# Side-chain swaps in a nanobody against a bacterial protein

The target is a bacterial mannose-6-phosphate isomerase type II C-terminal domain-containing protein.

Target sequence: MKNKNKTILRPWGKYVILEKKRDYWIKKLFVRQEEKLSLQSHKNRFEIWIVLSGRIEVIKGNSHLLLKKGEFLKINKKEKHRITGLKDSWILETAFGQMRENDIIRFKDTYGRIKSR

Starting nanobody, numbered sequentially: DVQLVESGGGLVQPGGSLRLSCAASGFSVSSYRMSWFRQAPGKEREFIGAIKADDGTTYYAVSEKGRFTISRDNSKNTLYLQMNSLRPEDTAVYYCAAAKPGAKHFSPGDYAYWGQGTLVTVSS

In silico complex, binder last:
């Protein structure tokens, strides 16, 4: 309302940057039903995910977990993770740590974002 | 004839462990996504976890992370639920179920076949 939040479109949906600082950020992710983010890890940050609406599947390390509205999960530094929408879903993502361009390692991306060139 | 028969339920003290079995007949447990649900008195059936057809990938409700383990033995055509660190809140009738072909979700309506259930009571 007082602030215009930046919306970024992605193949799986979109996200809205609510706040971004040197050592933390807050984003709201919209993941469409049956779409998934890349399987990735981050070296220098941890994240907390809270399901605001819908239902999601999460890969966390070697575990596959299902979350519904109001449930949450911590993703540790270096921990493999991925979100898949089981329904159209909004997720609050809070990240803490140091932002770096090379902090993301992508292991698998349905939309080809890890391909060279 | 398709049939699912749960067994292994009973009375257990808090902190205890229990293994449930679900013997299947009329189909192979490796051909369907198989799941465990439970239903406490006055509540709706609640998803616990699933094992995917073929590759055996397991899925769990986040509330059960770390306490329950789903497995199957294809040679015995049997699904298992290992339950550890049991609490009074785990008291329920436990059901195994086979998903409808092509079903993508984990709600009771996504499942075609159900066992009759086995009662687990956690009480001191």
């Amino acid at each position: 309302m007082k602030n215009k939040n930046k919306t970024i479109l992605r193949p799986w949906g979109k996200y809205v940057i609510l706040e971004k600082k040197r050592d933390y950020w807050i984003k709201k992710l919209f993941v469409r039903q049956e779409e998934k983010l890349s399987l990735q890890s981050h070296k220098n940050r941890f994240e907390i995910w809270i399901v605001l609406s819908g239902r999601i599947e999460v890969i966390k390390g070697n575990s596959h977990l299902l979350l519904k509205k109001g449930e949450f999960l911590k993703i540790n530094k270096k921990e493999k993770h991925r979100i898949t929408g089981l329904k159209d879903s909004w997720i609050l993502e809070t990240a803490f740590g140091q932002m770096r361009e090379n902090d993301i390692i992508r292991f698998k991306d349905t939309y080809g974002r890890i391909k060279s060139r | 004839d398709v049939q699912l028969v749960e067994s292994g339920g009973g009375l257990v003290q808090p902190g205890g462990s229990l293994r449930l079995s679900c013997a299947a007949s009329g189909f192979s447990v490796s051909s369907y996504r198989m799941s465990w649900f439970r239903q406490a008195p006055g509540k709706e059936r609640e998803f616990i976890g699933a094992i995917k057809a073929d590759d055996g990938t397991t899925y769990y409700a986040v509330s059960e992370k770390g306490r329950f383990t789903i497995s199957r033995d294809n040679s015995k055509n049997t699904l298992y639920l290992q339950m550890n660190s049991l609490r009074p809140e785990d008291t329920a009738v436990y059901y195994c179920a086979a998903a409808k072909p092509g079903a993508k979700h984990f709600s009771p309506g996504d499942y075609a076949y159900w066992g009759q259930g086995t009662l687990v009571t956690v009480s001191s």

All structures and outcomes here are computed predictions, untested by experiment.

## H to I at position 105, F to M at position 106

Q: In the binder's CDR3, H105 rests on target L86 and hydrogen-bonds to its backbone, while F106 lies against target L66 and L86. What happens when they become I and M?

A: The mutant is inferior by the score, so the starting design stays. No reliable binding pose emerges. Losing the hydrogen bond or the aromatic packing could be responsible.

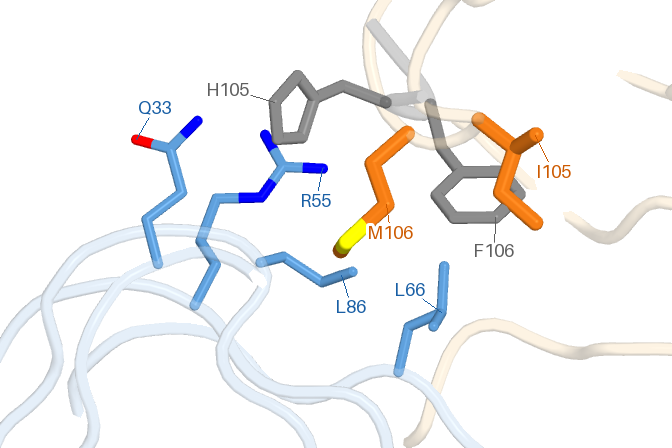
H to I at position 105 and F to M at position 106, overlaid on the earlier pose, with old side chains gray, new ones orange, and target Q33, R55, L66 and L86 blue. In every panel, a dashed line is a polar contact in that particular model; the text counts only contacts that most of the models share.

## T to K at position 58, S to V at position 107

Q: Binder T58, in CDR2, grazes target H64, and binder S107 grazes target R55. How do K and V compare?

A: They are predicted to boost binding, and both carry forward. Each still only brushes the same neighbor, so the contacts do not explain the gain.

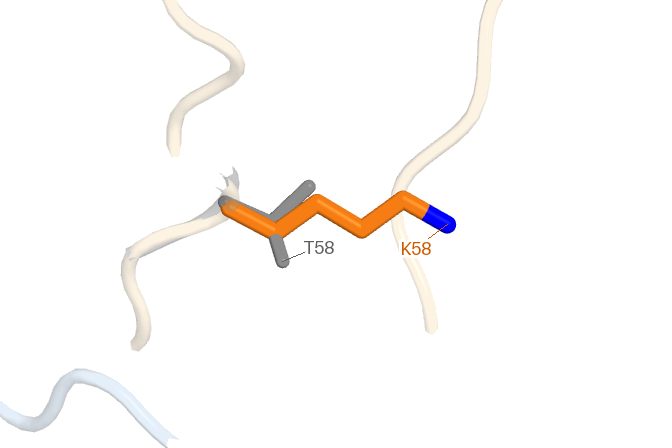
T to K at position 58, with no target residue close enough to draw.

## T to G at position 57, Y to H at position 59

Q: Binder T57 sits against target H64, and binder Y59 against target E57 and H64. What do G and H do here?

A: The pair is predicted to destabilize the complex greatly and is dropped. The mutant cannot be placed with confidence, perhaps because smaller residues cover less of this target surface.

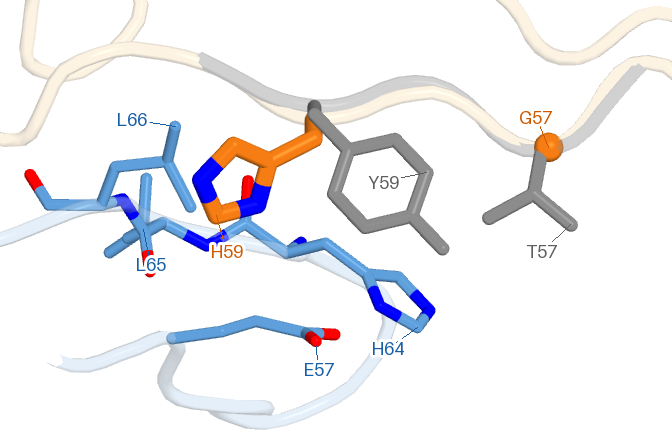
T to G at position 57 and Y to H at position 59, overlaid on the earlier pose, with target E57, H64, L65 and L66.

## V to L at position 107, G to E at position 109

Q: Binder V107 just reaches target R55, while binder G109 has no lasting target contact. What follows from swapping in L and E?

A: Superior by the score, this mutant becomes the best design so far. L107 now packs against target R55, while E109 finds no steady partner. Leucine's longer reach is a plausible cause, though neither swap is tested alone.

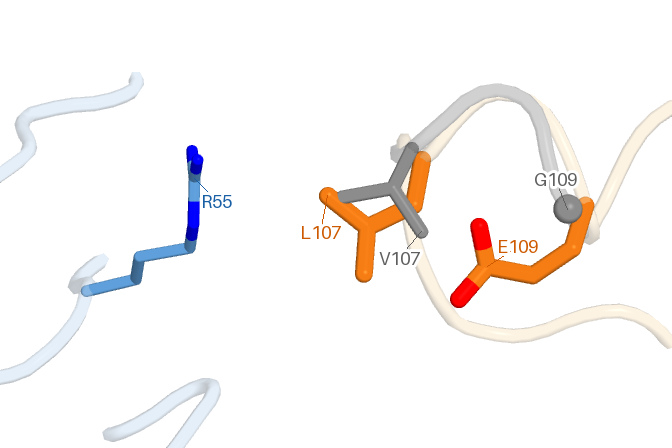
V to L at position 107 and G to E at position 109, with target R55.

## H to D at position 105

Q: Binder H105 leans on target L86. How does a small, acidic D fare in its place?

A: The swap is predicted to stabilize the complex and is kept. D105 forms salt bridges with target R55 and K87 and nestles against R55 and L86. Binder F106 also regains its packing on target L86. The negative charge probably suits this basic patch.

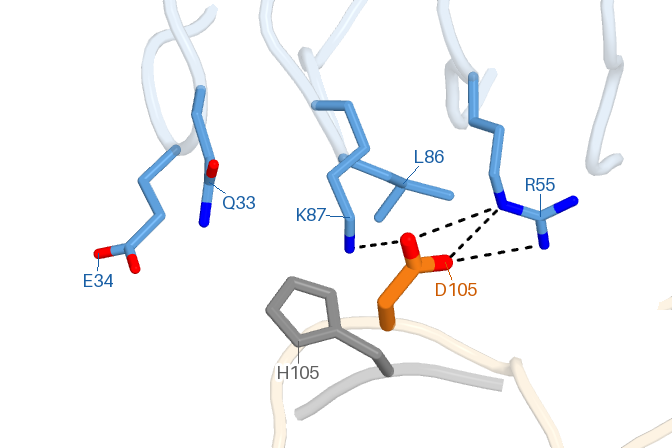
H to D at position 105, with target Q33, E34, R55, L86 and K87.

## D to N at position 105

Q: Binder D105 pairs with target R55 and K87 and touches L86. What does the neutral amide N do?

A: It is predicted to diminish binding, so D stays. N105 hydrogen-bonds to the backbone of target L86, but the salt bridges disappear. Because N and D are nearly the same shape, charge is the likely difference.

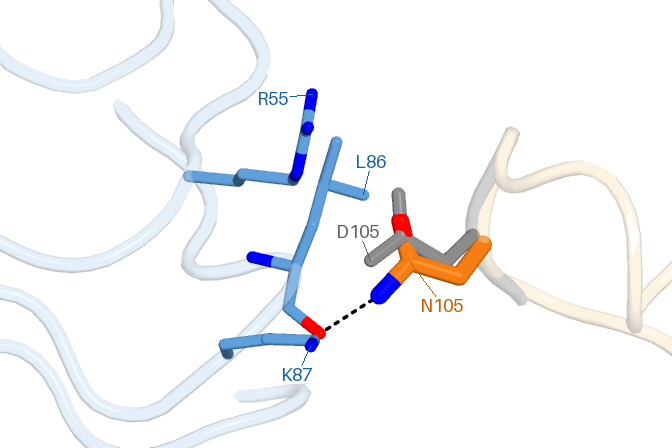
D to N at position 105, with target R55, L86 and K87.

## D to R at position 54

Q: Binder D54, in CDR2, makes no consistent contact with the target. What comes of reversing its charge with R?

A: Predicted binding is about unchanged, and the swap is not adopted. R54 has no steady partner either, which probably explains the indifference.

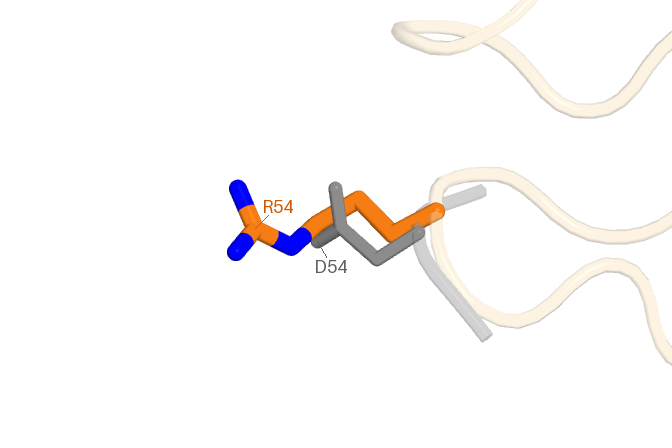
D to R at position 54, with no target residue close enough to draw.

## Y to H at position 59, K to T at position 104

Q: Binder Y59 now lies against target E57, H64 and L66, while binder K104 skims target E34 and L86. How do H and T perform?

A: By the score they are far inferior to the best design so far, and neither is kept. The pose is uncertain. Both mutants with H59 fare poorly, hinting that the larger ring matters, although each carries another swap.

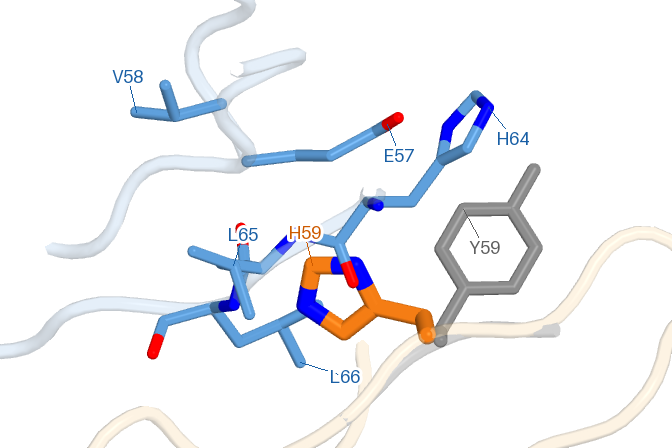
Y to H at position 59, overlaid on the earlier pose, with target E57, V58, H64, L65 and L66.

## Y to K at position 59, D to E at position 105

Q: Binder Y59 covers target E57, H64 and L66, and binder D105 bridges to target R55 and K87. What if they become K and E?

A: This mutant is predicted to diminish binding sharply and is set aside. It yields no dependable pose. E keeps the negative charge, so the missing ring may be the cause, but the longer acid could also fit badly.

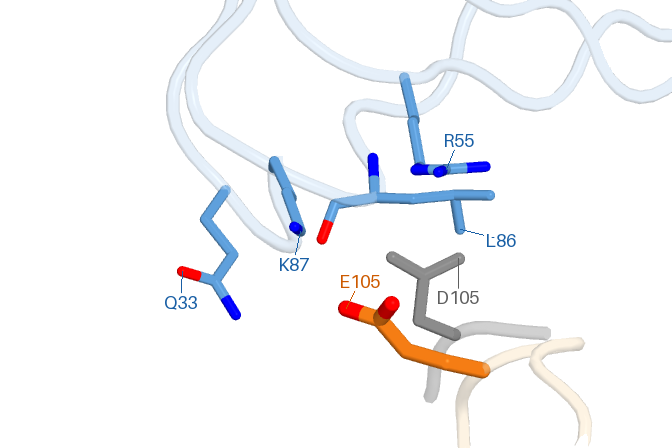
D to E at position 105, with target Q33, R55, L86 and K87.

## T to Y at position 57, L to E at position 107

Q: Binder T57 contacts target H64, and binder L107 lies along target R55. What is the effect of Y and E?

A: The complex is predicted to be strongly destabilized, so T and L remain. The new contacts cannot be read reliably. Y may crowd its site, or E, despite a charge complementary to target R55, may fail to replace leucine's packing.

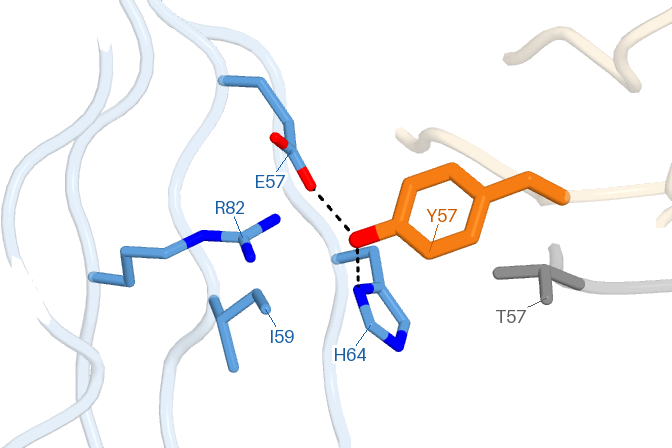
T to Y at position 57, with target E57, I59, H64 and R82.

## F to I at position 106

Q: Binder F106 presses on target L66 and L86. How does I, another hydrophobic residue, compare?

A: It is far inferior by the score, and F is retained. I106 packs against target R55 instead, and binder D105 loses its packing on target L86. A new salt bridge from binder K52 to target E57 does not compensate. Spanning the target's leucines seems to take the broad ring.

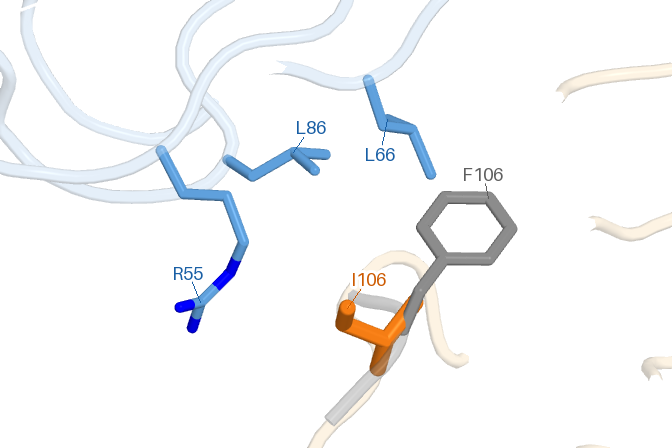
F to I at position 106, with target R55, L66 and L86.

## K to R at position 58, D to G at position 105

Q: Binder K58 brushes target H64, while binder D105 engages target R55, L86 and K87. Where do R and G leave the design?

A: Predicted binding is greatly diminished, and both swaps are discarded. R58 brushes target H64 as before, but G105 holds no steady contact. Removing the acidic side chain is the likelier cause.

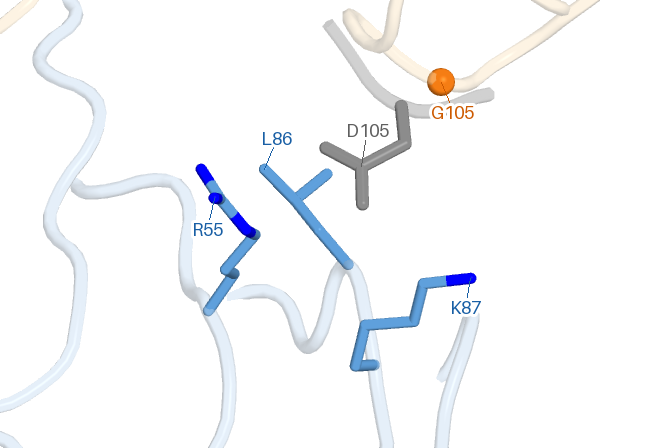
D to G at position 105, with target R55, L86 and K87.

## K to P at position 58, L to I at position 107

Q: Binder K58 lightly touches target H64, and binder L107 rests on target R55. What happens with P and I?

A: Together they are predicted to destabilize the complex severely, so the best design so far stands. P58 still grazes target H64, and binder Y59 gains a hydrogen bond to target E57. However, I107 hardly reaches target R55, and binder D105 loses its salt bridge to target K87. Isoleucine's branching near the backbone may spoil the fit, or proline may strain CDR2.

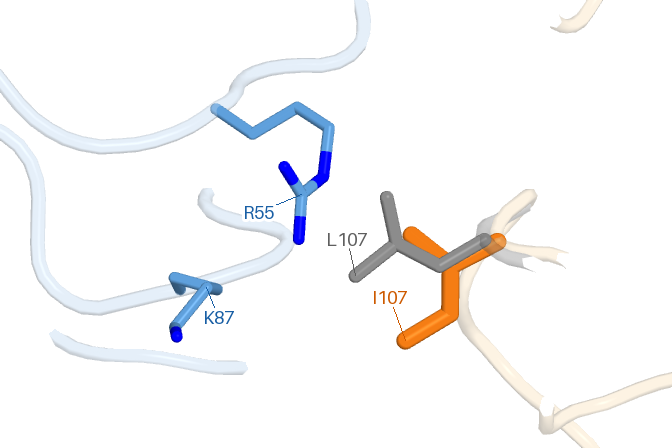
L to I at position 107, with target R55 and K87.

## D to F at position 105, L to I at position 107

Q: Binder D105 pairs with target R55 and K87, and binder L107 also meets target R55. How does a mutant with F and I fare?

A: It comes out far inferior by the score and is not kept. F105 packs against target L86 but cannot form salt bridges, and I107 only skims target R55. Added hydrophobic bulk apparently does not offset those losses.

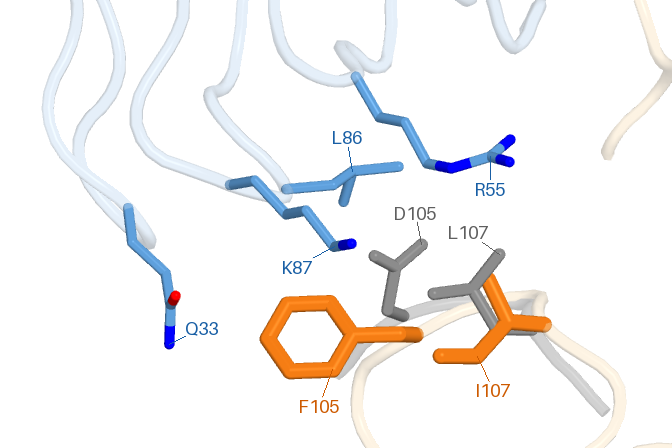
D to F at position 105 and L to I at position 107, with target Q33, R55, L86 and K87.

## K to T at position 104, F to L at position 106

Q: Binder K104 makes glancing contact with target E34 and L86, and binder F106 spans target L66 and L86. What do T and L bring?

A: They are predicted to diminish binding steeply, and neither carries forward. No trustworthy pose results. Loss of the ring would fit the other mutants at position 106, though T104 may contribute.

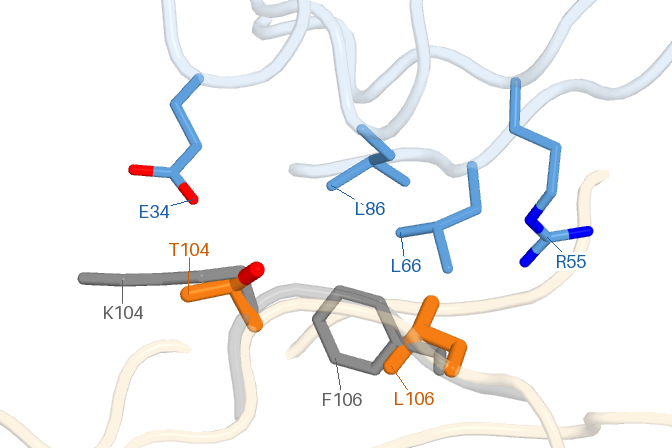
K to T at position 104 and F to L at position 106, overlaid on the earlier pose, with target E34, R55, L66 and L86.

## The resulting design

The best design overall is: DVQLVESGGGLVQPGGSLRLSCAASGFSVSSYRMSWFRQAPGKEREFIGAIKADDGTKYYAVSEKGRFTISRDNSKNTLYLQMNSLRPEDTAVYYCAAAKPGAKDFLPEDYAYWGQGTLVTVSS

It differs from the start by K58, D105, L107 and E109 and is far superior to it by the score. Its interface is predicted with moderate confidence.

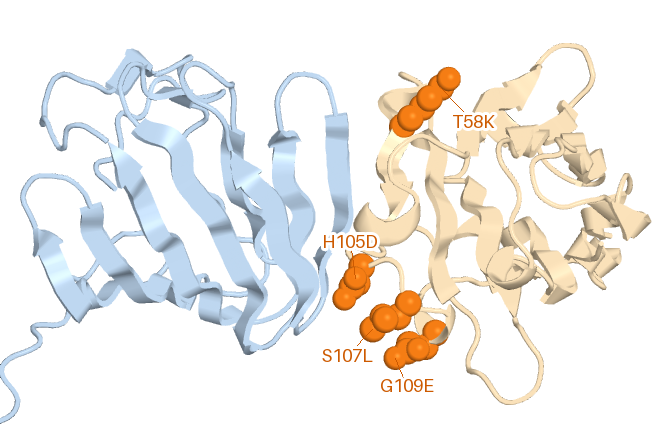
The whole final complex, with the target pale blue, the binder pale orange and the side chains that differ from the start as orange spheres.

## What this target wants from a binder

In CDR3, the predictions favor a short acid at position 105 to pair with target R55 and K87, and phenylalanine at 106 across target L66 and L86. Single swaps support both. Paired swaps suggest leucine at 107 against target R55 and, in CDR2, threonine at 57 against target H64 and tyrosine at 59 over target E57, H64 and L66.

The framework also carries the modelled interface, though no mutant tests it. Binder Y60 makes backbone-to-backbone hydrogen bonds with target H64 and L66. Binder V62 does likewise with target L66 while packing against target L67 and E71, and binder F47 rests on target L66.

The predictions disfavor a neutral residue at binder position 105 and a nonaromatic one at 106. Less certainly, they disfavor G or Y at 57, H or K at 59, P at 58, and I or E at 107. Reversing the charge at position 54 makes little predicted difference.